Let's begin with the two sequences.

The target was a bacterial polyphosphate kinase-2-related domain-containing protein: MAGETVIFDRSWYNRAGVERVMGFCTEDQTQRFLEVCPLFEKEVADSGIILIKFWMEVGKKEQERRFEARIDDPLRQWKLSPMDVESWTRWYDYSRARDAMLAATDTEYAPWYIVRSDNKKRARLNCIAHLLSLIPYKKVRRDKVELPKRSDKGKYDDQATLEGRKFVPEKY

The starting design was a minibinder of 68 residues: MIKLFRSKDGKLVFIIVIESQNGSEDDLEELKELAKAFVKALKKVFGELDESVPVKTYSDPKKLIFDD

Co-folded model of the target and the binder:
Amino acid sequence: MAGETVIFDRSWYNRAGVERVMGFCTEDQTQRFLEVCPLFEKEVADSGIILIKFWMEVGKKEQERRFEARIDDPLRQWKLSPMDVESWTRWYDYSRARDAMLAATDTEYAPWYIVRSDNKKRARLNCIAHLLSLIPYKKVRRDKVELPKRSDKGKYDDQATLEGRKFVPEKY
Amino acid sequence: MIKLFRSKDGKLVFIIVIESQNGSEDDLEELKELAKAFVKALKKVFGELDESVPVKTYSDPKKLIFDD
């Protein structure tokens, strides 16, 4: 069977987060979820499925910076939803929900991995590296391949010929 | 967001959960880009992903172990 990809339009963790904080479910429903979730995840792990959980942790000051950048950018203001505003105003409610979720569901058979995510590019690379470190896969030994020597035939100052051309600004 | 990945021989099945505090639309888009990067990385390691395999969508956590 070829690789199987399943995408959930929402994770099962919404009941521990946004639904709890915003009151879209009752506290009894949240508590039942927190009790059932680790049992469900144990069944997943016991069936031989590898369950890997990442929490992308953006700091309070970085969240503020991202919202301010969107408010100040007329091309991006349309992206600020009422729910975005609630995630800003209810920072500690969301932090408490995160803490309860981690306390209930961070298990040895289905652990959470916290990813510092203030820098999006570094977070992405760190997540990928960690994912690959957790996956049992056959490492293929490679014979060393040395680069062949470049030909010196026709050698010239190949960088000087670029002077005067239009270069893309190196803003990053 | 949750992605399942199974190798071509069917022996490895992954569920990858990626969560964050629900922030901006930009944060949601970054999670989608990260999920794409995971699939690409797994494809390189296993050489086995076939884009013709159907993508399943679930909205009920209790149905995660395939709708038996």
């Amino acid at each position: 069977m070829a690789g199987e990809t399943v995408i959930f339009d929402r994770s099962w963790y919404n009941r521990a987060g946004v639904e709890r904080v915003m009151g879209f479910c009752t506290e009894d429903q949240t508590q039942r979820f927190l009790e059932v979730c680790p049992l469900f995840e144990k069944e997943v792990a016991d069936s031989g499925i590898i369950l890997i959980k990442f929490w992308m942790e953006v700091g309070k000051k970085e969240q503020e910076r991202r919202f301010e950048a969107r408010i100040d950018d007329p091309l991006r203001q349309w992206k600020l939803s009422p729910m975005d505003v609630e995630s800003w105003t209810r920072w500690y409610d969301y932090s408490r929900a995160r803490d309860a979720m981690l306390a209930a569901t961070d298990t040895e058979y289905a652990p959470w991995y916290i990813v510092r995510s203030d820098n999006k590019k570094r977070a992405r690379l760190n997540c990928i590296a960690h994912l690959l470190s957790l996956i049992p896969y056959k490492k293929v030994r490679r014979d060393k391949v040395e680069l062949p020597k470049r030909s010196d035939k026709g050698k010239y100052d190949d960088q000087a010929t670029l002077e005067g051309r239009k270069f893309v600004p190196e803003k990053y | 967001m949750i992605k399942l990945f199974r190798s071509k021989d069917g022996k490895l099945v992954f569920i990858i959960v990626i969560e964050s505090q629900n922030g901006s639309e930009d944060d949601l888009e970054e999670l989608k880009e990260l999920a794409k990067a995971f699939v690409k990385a797994l494809k390189k390691v296993f050489g086995e992903l076939d884009e013709s395999v159907p993508v399943k969508t679930y909205s009920d956590p209790k149905k995660l172990i395939f709708d038996d």

At the site, the binder's first strand lay along the target's strand from Ile50 to Met56, joined by backbone hydrogen bonds. The binder's helix rested on a largely hydrophobic surface around the target's Cys127, Ile128 and Leu131, and its second strand met the target near Ile7. Everything you'll hear about structures and binding was predicted by computer, with nothing measured. Each mutant of the binder was built on the best design so far, which I'll call the reference, and compared with it.

We began with F14W+S20N+L31V, and what it did to predicted binding was leave it about as it was. Like the phenylalanine before it, the binder's Trp14 rested on the target's Ile50 and Ile135, but it also touched Thr5 and made backbone hydrogen bonds to Glu4 and Val6. Asn20 stayed at the fringe, and Val31 met the target's Asp9. These new contacts brought no net benefit.

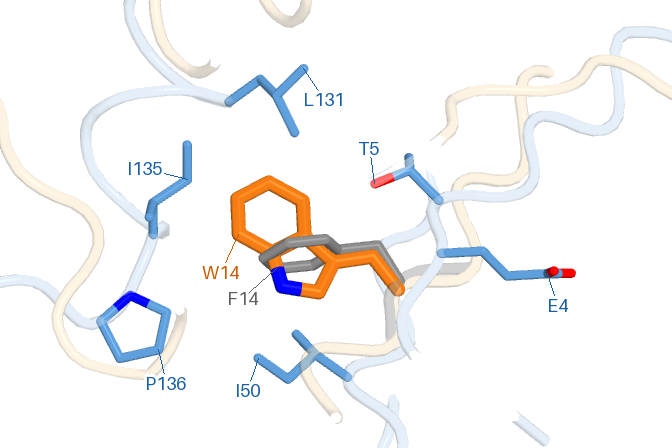
F14W near the target's Thr5, Ile50 and Ile135, with the old side chain gray, the new one orange and target residues blue. Here and below, any dashes link polar atoms that lie close in one sampled model; the discussion ignores those that don't recur across predictions.

With F14L+N22T+L34A, the direction of predicted binding was downward. The mutant could not be placed on the target with confidence, so its contacts told us nothing. The binder's Leu34 had rested against the target's Met56, Arg124 and Cys127, and alanine may have left a gap there, though either other substitution could have contributed.

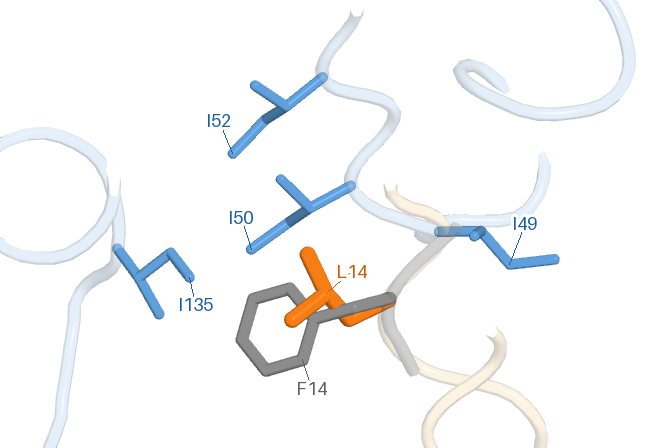
F14L with the target's Ile49, Ile50, Ile52 and Ile135.

For L4M, expected binding was on par with the reference's. Methionine kept the leucine's packing and backbone hydrogen bond with the target's Val6, suggesting that either hydrophobic side chain could serve in this loop.

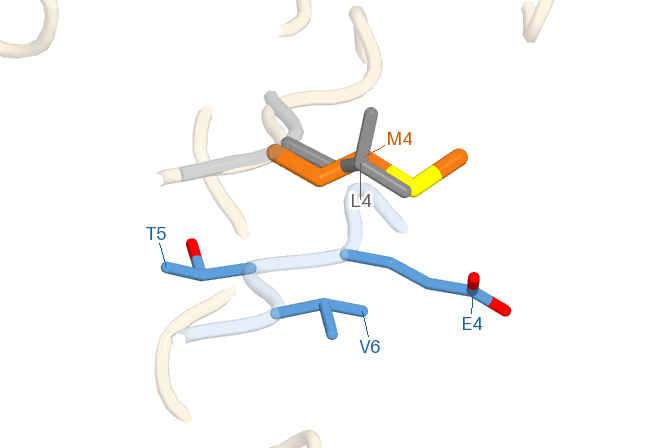
L4M beside the target's Glu4, Thr5 and Val6.

F14H was predicted to bind far more tightly than the reference. The binder's His14 kept the packing on the target's Ile50 and Ile135, formed backbone hydrogen bonds with Glu4 and Val6, and added a hydrogen bond to Thr5. Along the strand, the binder's Ile18 left the target's Met56 for Asp9 and paired with the backbone of Arg10.

Remember that tryptophan had also made the backbone bonds to Glu4 and Val6, so those alone seemed insufficient. My inference is that histidine's compact, polar ring suited a spot lying between hydrophobic side chains and a threonine hydroxyl, helping the strand settle. This mutant became the reference.

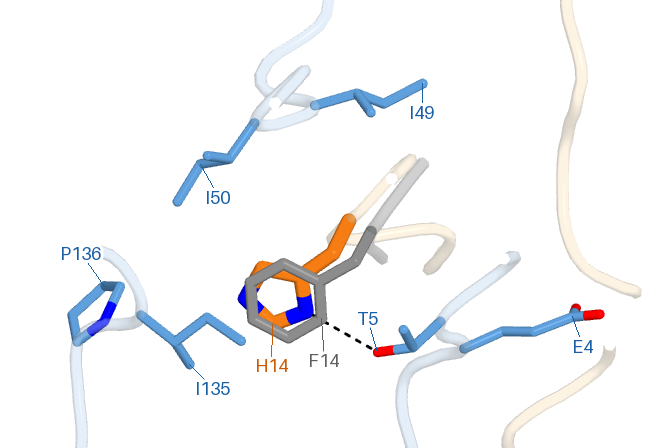
F14H among the target's Glu4, Thr5, Ile50 and Ile135.

With D9H+E19Q+E30M, predicted affinity for the target increased. The binder's Gln19 kept the glutamate's contacts, including hydrogen bonds to the target's Ser11 and packing on Tyr13, Trp55 and Trp112, and added a hydrogen bond to Asn14. The binder's Met30 gave up a salt bridge with the target's Arg124 and settled against Met56 and Val58, while His9 only grazed the target.

An amide can both donate and accept hydrogen bonds, and is easier to bury among aromatic rings than a charge. Methionine, for its part, suits hydrophobic neighbours. Either could have helped, but we couldn't separate them, and all three substitutions went into the new reference.

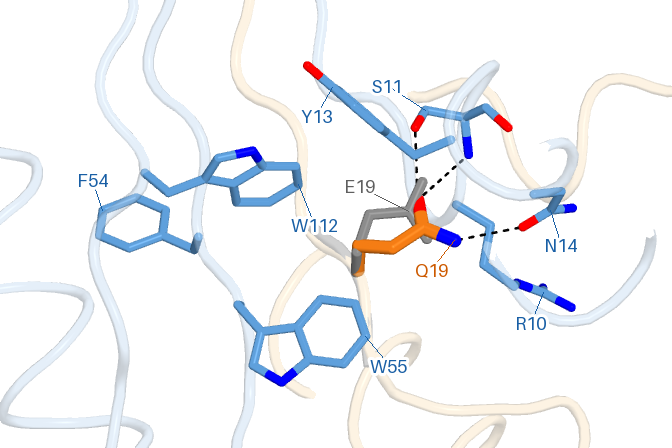
E19Q with the target's Ser11, Tyr13, Asn14, Trp55 and Trp112.

What L31F did to predicted binding was weaken it sharply. The binder's Leu31 had sat between the target's Arg10 and Met56, whereas phenylalanine lay against Asp9 and Arg10. The binder's Ile18 also lost the target's Asp9 and Phe54, and its Met30 lost Val58. The rigid ring probably fitted this space poorly and displaced its neighbours.

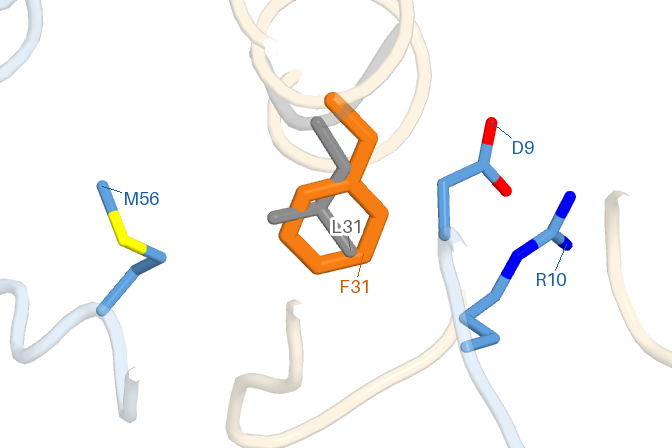
L31F beside the target's Asp9, Arg10 and Met56.

For L49R, predicted binding went neither up nor down. Arginine preserved the packing on the target's Tyr137 and added a hydrogen bond to the backbone of Pro136. At this end of the binder's helix, the extra bond may have been too exposed to water to count for much.

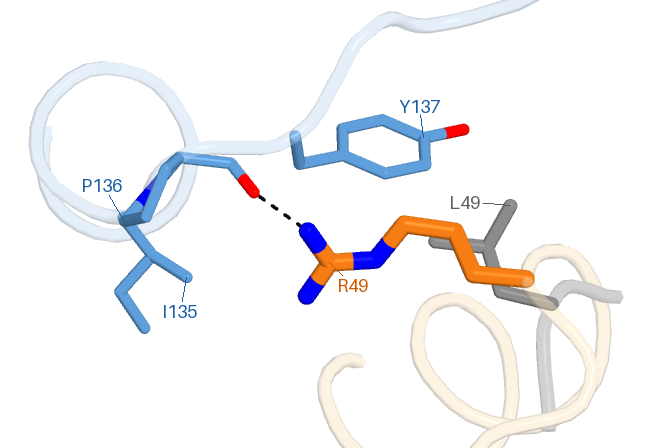
L49R near the target's Ile135, Pro136 and Tyr137.

For N22G, we expected binding comparable to the reference's. The asparagine had touched the target's Ser87 and Tyr94. With glycine, the binder's loop instead hydrogen-bonded to Ser87 through residues 21, 22 and 24, which perhaps made up for the missing side chain.

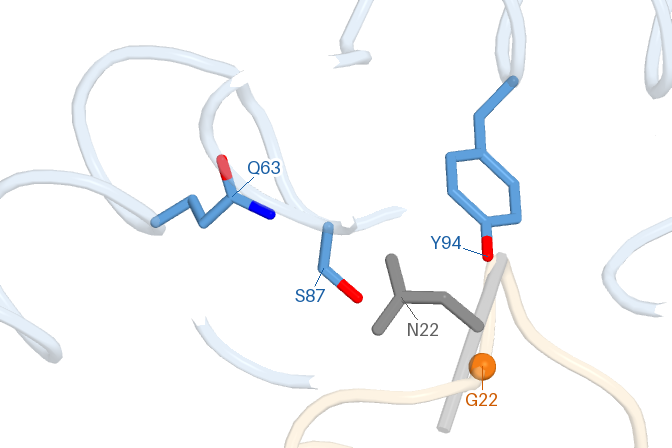
N22G with the target's Gln63, Ser87 and Tyr94.

L31M+L42A+F46W was predicted to bind far more loosely than the reference. The binder's Met31 exchanged the target's Arg10 and Met56 for Asp9, and Ala42 no longer reached the target's Leu131. Trp46 gained packing on the target's Leu132, Ile135 and Tyr137, but the binder's Lys11 and Leu12 lost contacts with the target's Glu4. Lost packing at 31 or 42, or crowding at 46, could each have been responsible.

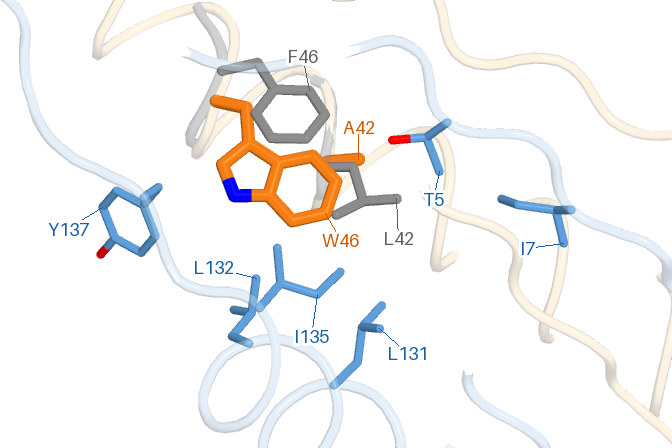
F46W and L42A with the target's Leu131, Leu132, Ile135 and Tyr137.

With S7R, predicted affinity was maintained. The serine's hydrogen bond to the target's Glu4 disappeared, and arginine found no lasting partner. Elsewhere, the binder's Asp68 formed a salt bridge with the target's Arg15. The serine's bond was apparently dispensable or compensated for.

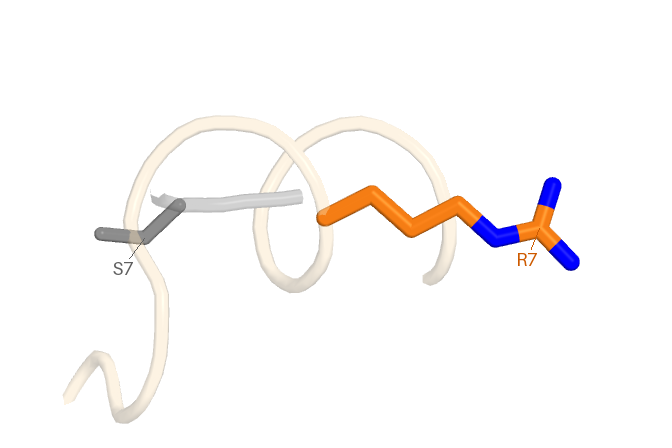
S7R, with the old binder laid onto the new pose and no target residue close enough to be drawn.

G23D left predicted binding essentially unchanged. Glycine had only brushed the target's Met83, while aspartate rested on Met83 and Val18 and formed a salt bridge with Arg10. However, the binder's Gln21 lost the target's Trp91, and its Ser59 lost packing on the target's Asp9, so gains and losses may have cancelled.

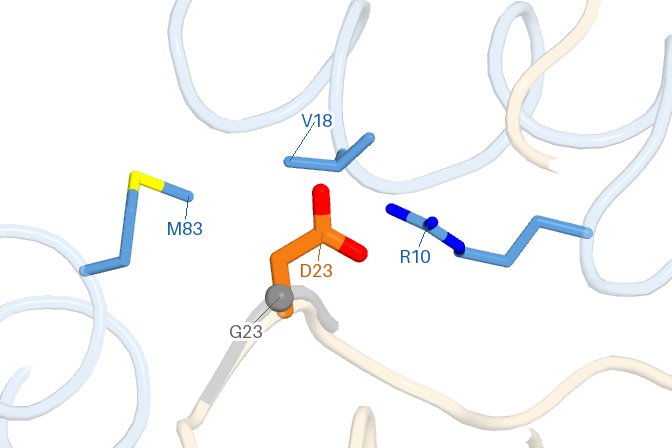
G23D beside the target's Arg10, Val18 and Met83.

For I18L+Q21P+F38M, the prediction again showed no clear direction. The binder's Leu18 kept its backbone bonds with the target's Phe8 and Arg10, and Pro21 traded the target's Trp91 and Tyr94 for Trp55. Met38 held on to the target's Ile128 and Leu131 but lost Ile7, Phe54 and Cys127. The contacts didn't make clear why those losses were tolerated.

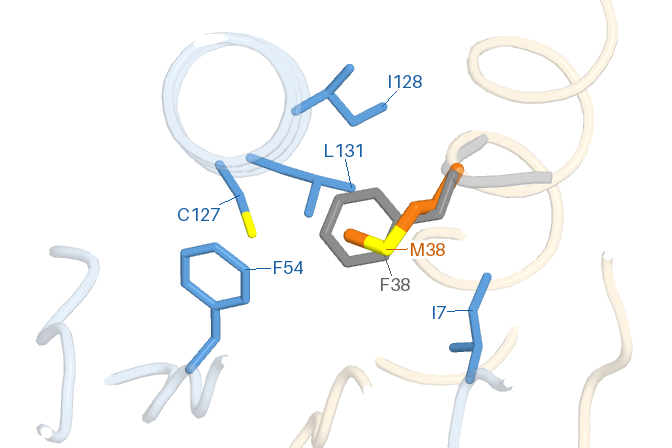
F38M among the target's Ile7, Phe54, Cys127, Ile128 and Leu131.

For I15Q+L31V+D60E, expected binding was weaker than the reference's. The binder's Gln15 kept its backbone pairing but lost the target's Leu51, and it put a polar group beside the target's Phe8 and Ile49. Glu60 kept the salt bridge with the target's Arg10, losing hydrogen bonds to Asn14 and the backbone of Asp9.

Val31 let go of the target's Arg10 and Met56 and met Asp9. Valine had been tolerated in our first mutant, but the leucine it replaced then was scarcely engaged. Any of these substitutions might have been costly here.

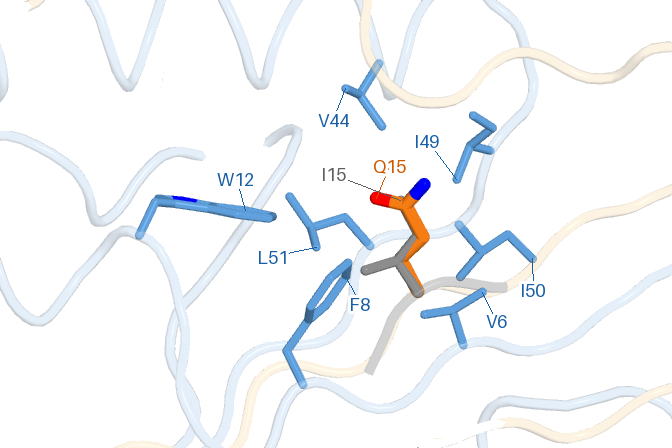
I15Q with the target's Phe8, Ile49, Ile50 and Leu51.

M1W+E25I+K32N was predicted to bind about as tightly as the reference. The binder's Ile25 lost a salt bridge with the target's Arg70, but also removed a negative charge from beside the target's Asp84, plausibly an even trade. Trp1 rested on the target's Phe40 as methionine had, and Asn32 remained peripheral.

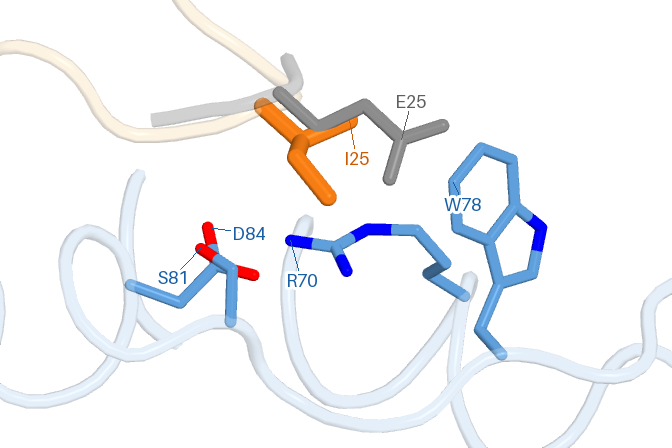
E25I near the target's Arg70, Trp78, Ser81 and Asp84.

With V13A+V17M+D26Q, predicted affinity decreased. The binder's Ala13 kept the valine's contacts, and Met17 reached further, to the target's Tyr13 and Leu51. Gln26 stayed against the target's Arg66 and Arg70 but lost the salt bridge with Arg70. That loss could have mattered, as could replacing strand-favoring valines. Touching more of the target was evidently no guarantee of a better design.

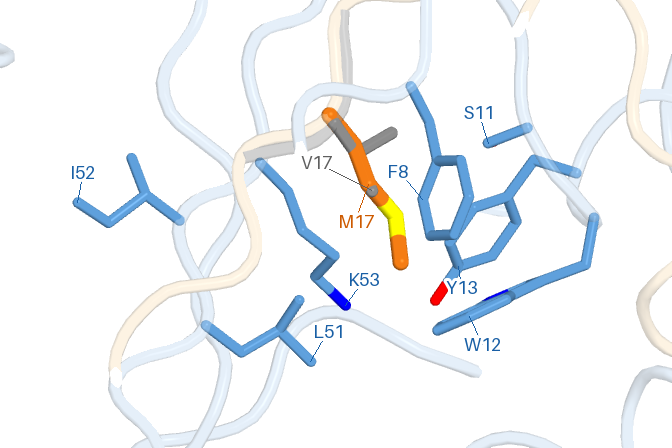
V17M among the target's Phe8, Trp12, Tyr13, Leu51 and Lys53.

What S20A+Q21K+S52N did to predicted binding was strengthen it. The binder's Gln21 had rested on the target's Trp91 and Tyr94. Lysine kept both, added Trp55, hydrogen-bonded to Ser95 and formed a salt bridge with Glu57, although it came near the positive Arg98. The binder's Asn22 and Ser24 also gained hydrogen bonds to the target's Ser87.

Lysine's long hydrocarbon stem suits aromatic walls, and its charged tip suits an acidic partner. With Ala20 and Asn52 hardly touching the target, it was the likeliest contributor, though it was never tried alone. This mutant became the reference.

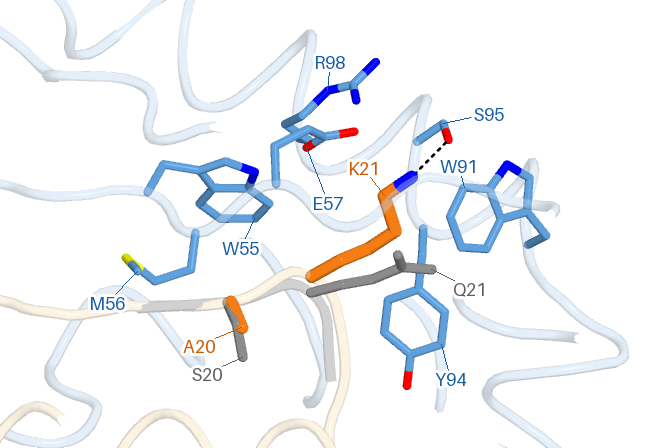
Q21K and S20A with the target's Trp55, Glu57, Trp91, Tyr94, Ser95 and Arg98.

For K11P+L28K+L49R, predicted binding held level. The binder's Pro11 retained the backbone hydrogen bond with the target's Glu4. Lys28 still lay against the target's Arg10, now with like charges close together, and Arg49 kept the target's Tyr137 while losing Lys139. None of this was carried forward.

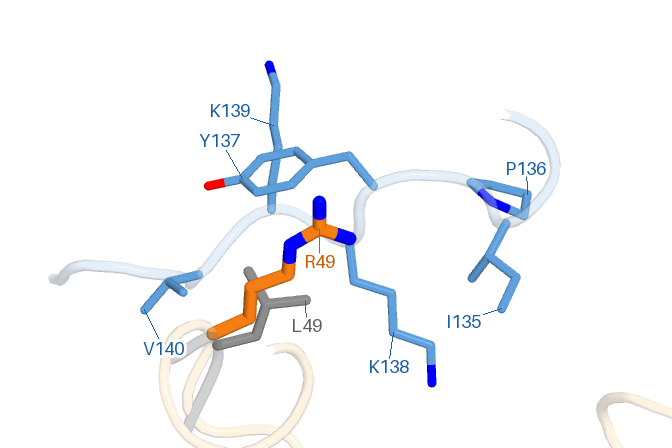
L49R beside the target's Pro136, Tyr137 and Lys139.

That brought us to the best design, F14H+D9H+E19Q+E30M+S20A+Q21K+S52N, which had a confidently modelled interface and was predicted to bind far better than the start.

Here is its sequence: MIKLFRSKHGKLVHIIVIQAKNGSEDDLEMLKELAKAFVKALKKVFGELDENVPVKTYSDPKKLIFDD

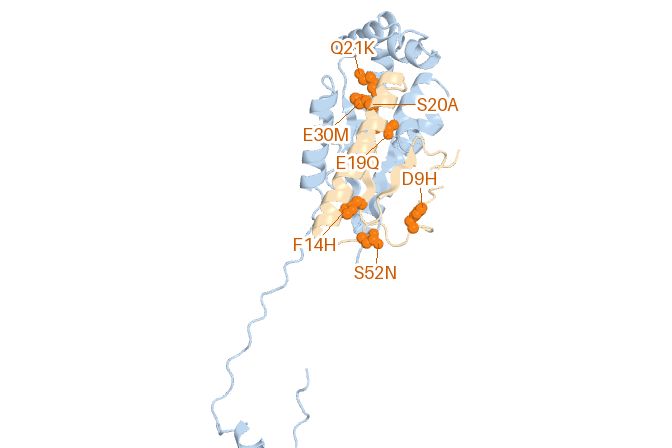
The whole final complex, with the target pale blue, the binder pale orange and side chains that differ from the start as orange spheres.

So what did this target want? The predictions favored a binder whose residues 13 to 19 paired with target strands on both sides, Glu4 to Arg10 and Ile50 to Met56. The clearest preference was a compact, hydrogen-bonding ring at binder position 14, histidine, facing the target's Thr5. With less certainty, since they arrived in groups, the predictions favored a neutral amide at 19, a flexible hydrophobic side chain at 30, and a lysine at 21 reaching past the aromatic rings to the target's Glu57.

They also favored keeping leucine at binder position 31 and, more tentatively, branched hydrophobic residues at 15, 17, 34 and 42, with aspartates at 26 and 60. The clearest thing to avoid was phenylalanine at 31. Trimming the helix's leucines to alanine or making position 15 polar also appeared only in mutants predicted to bind worse. And at the margins, as at 23 and 49, an extra salt bridge or hydrogen bond brought no predicted gain.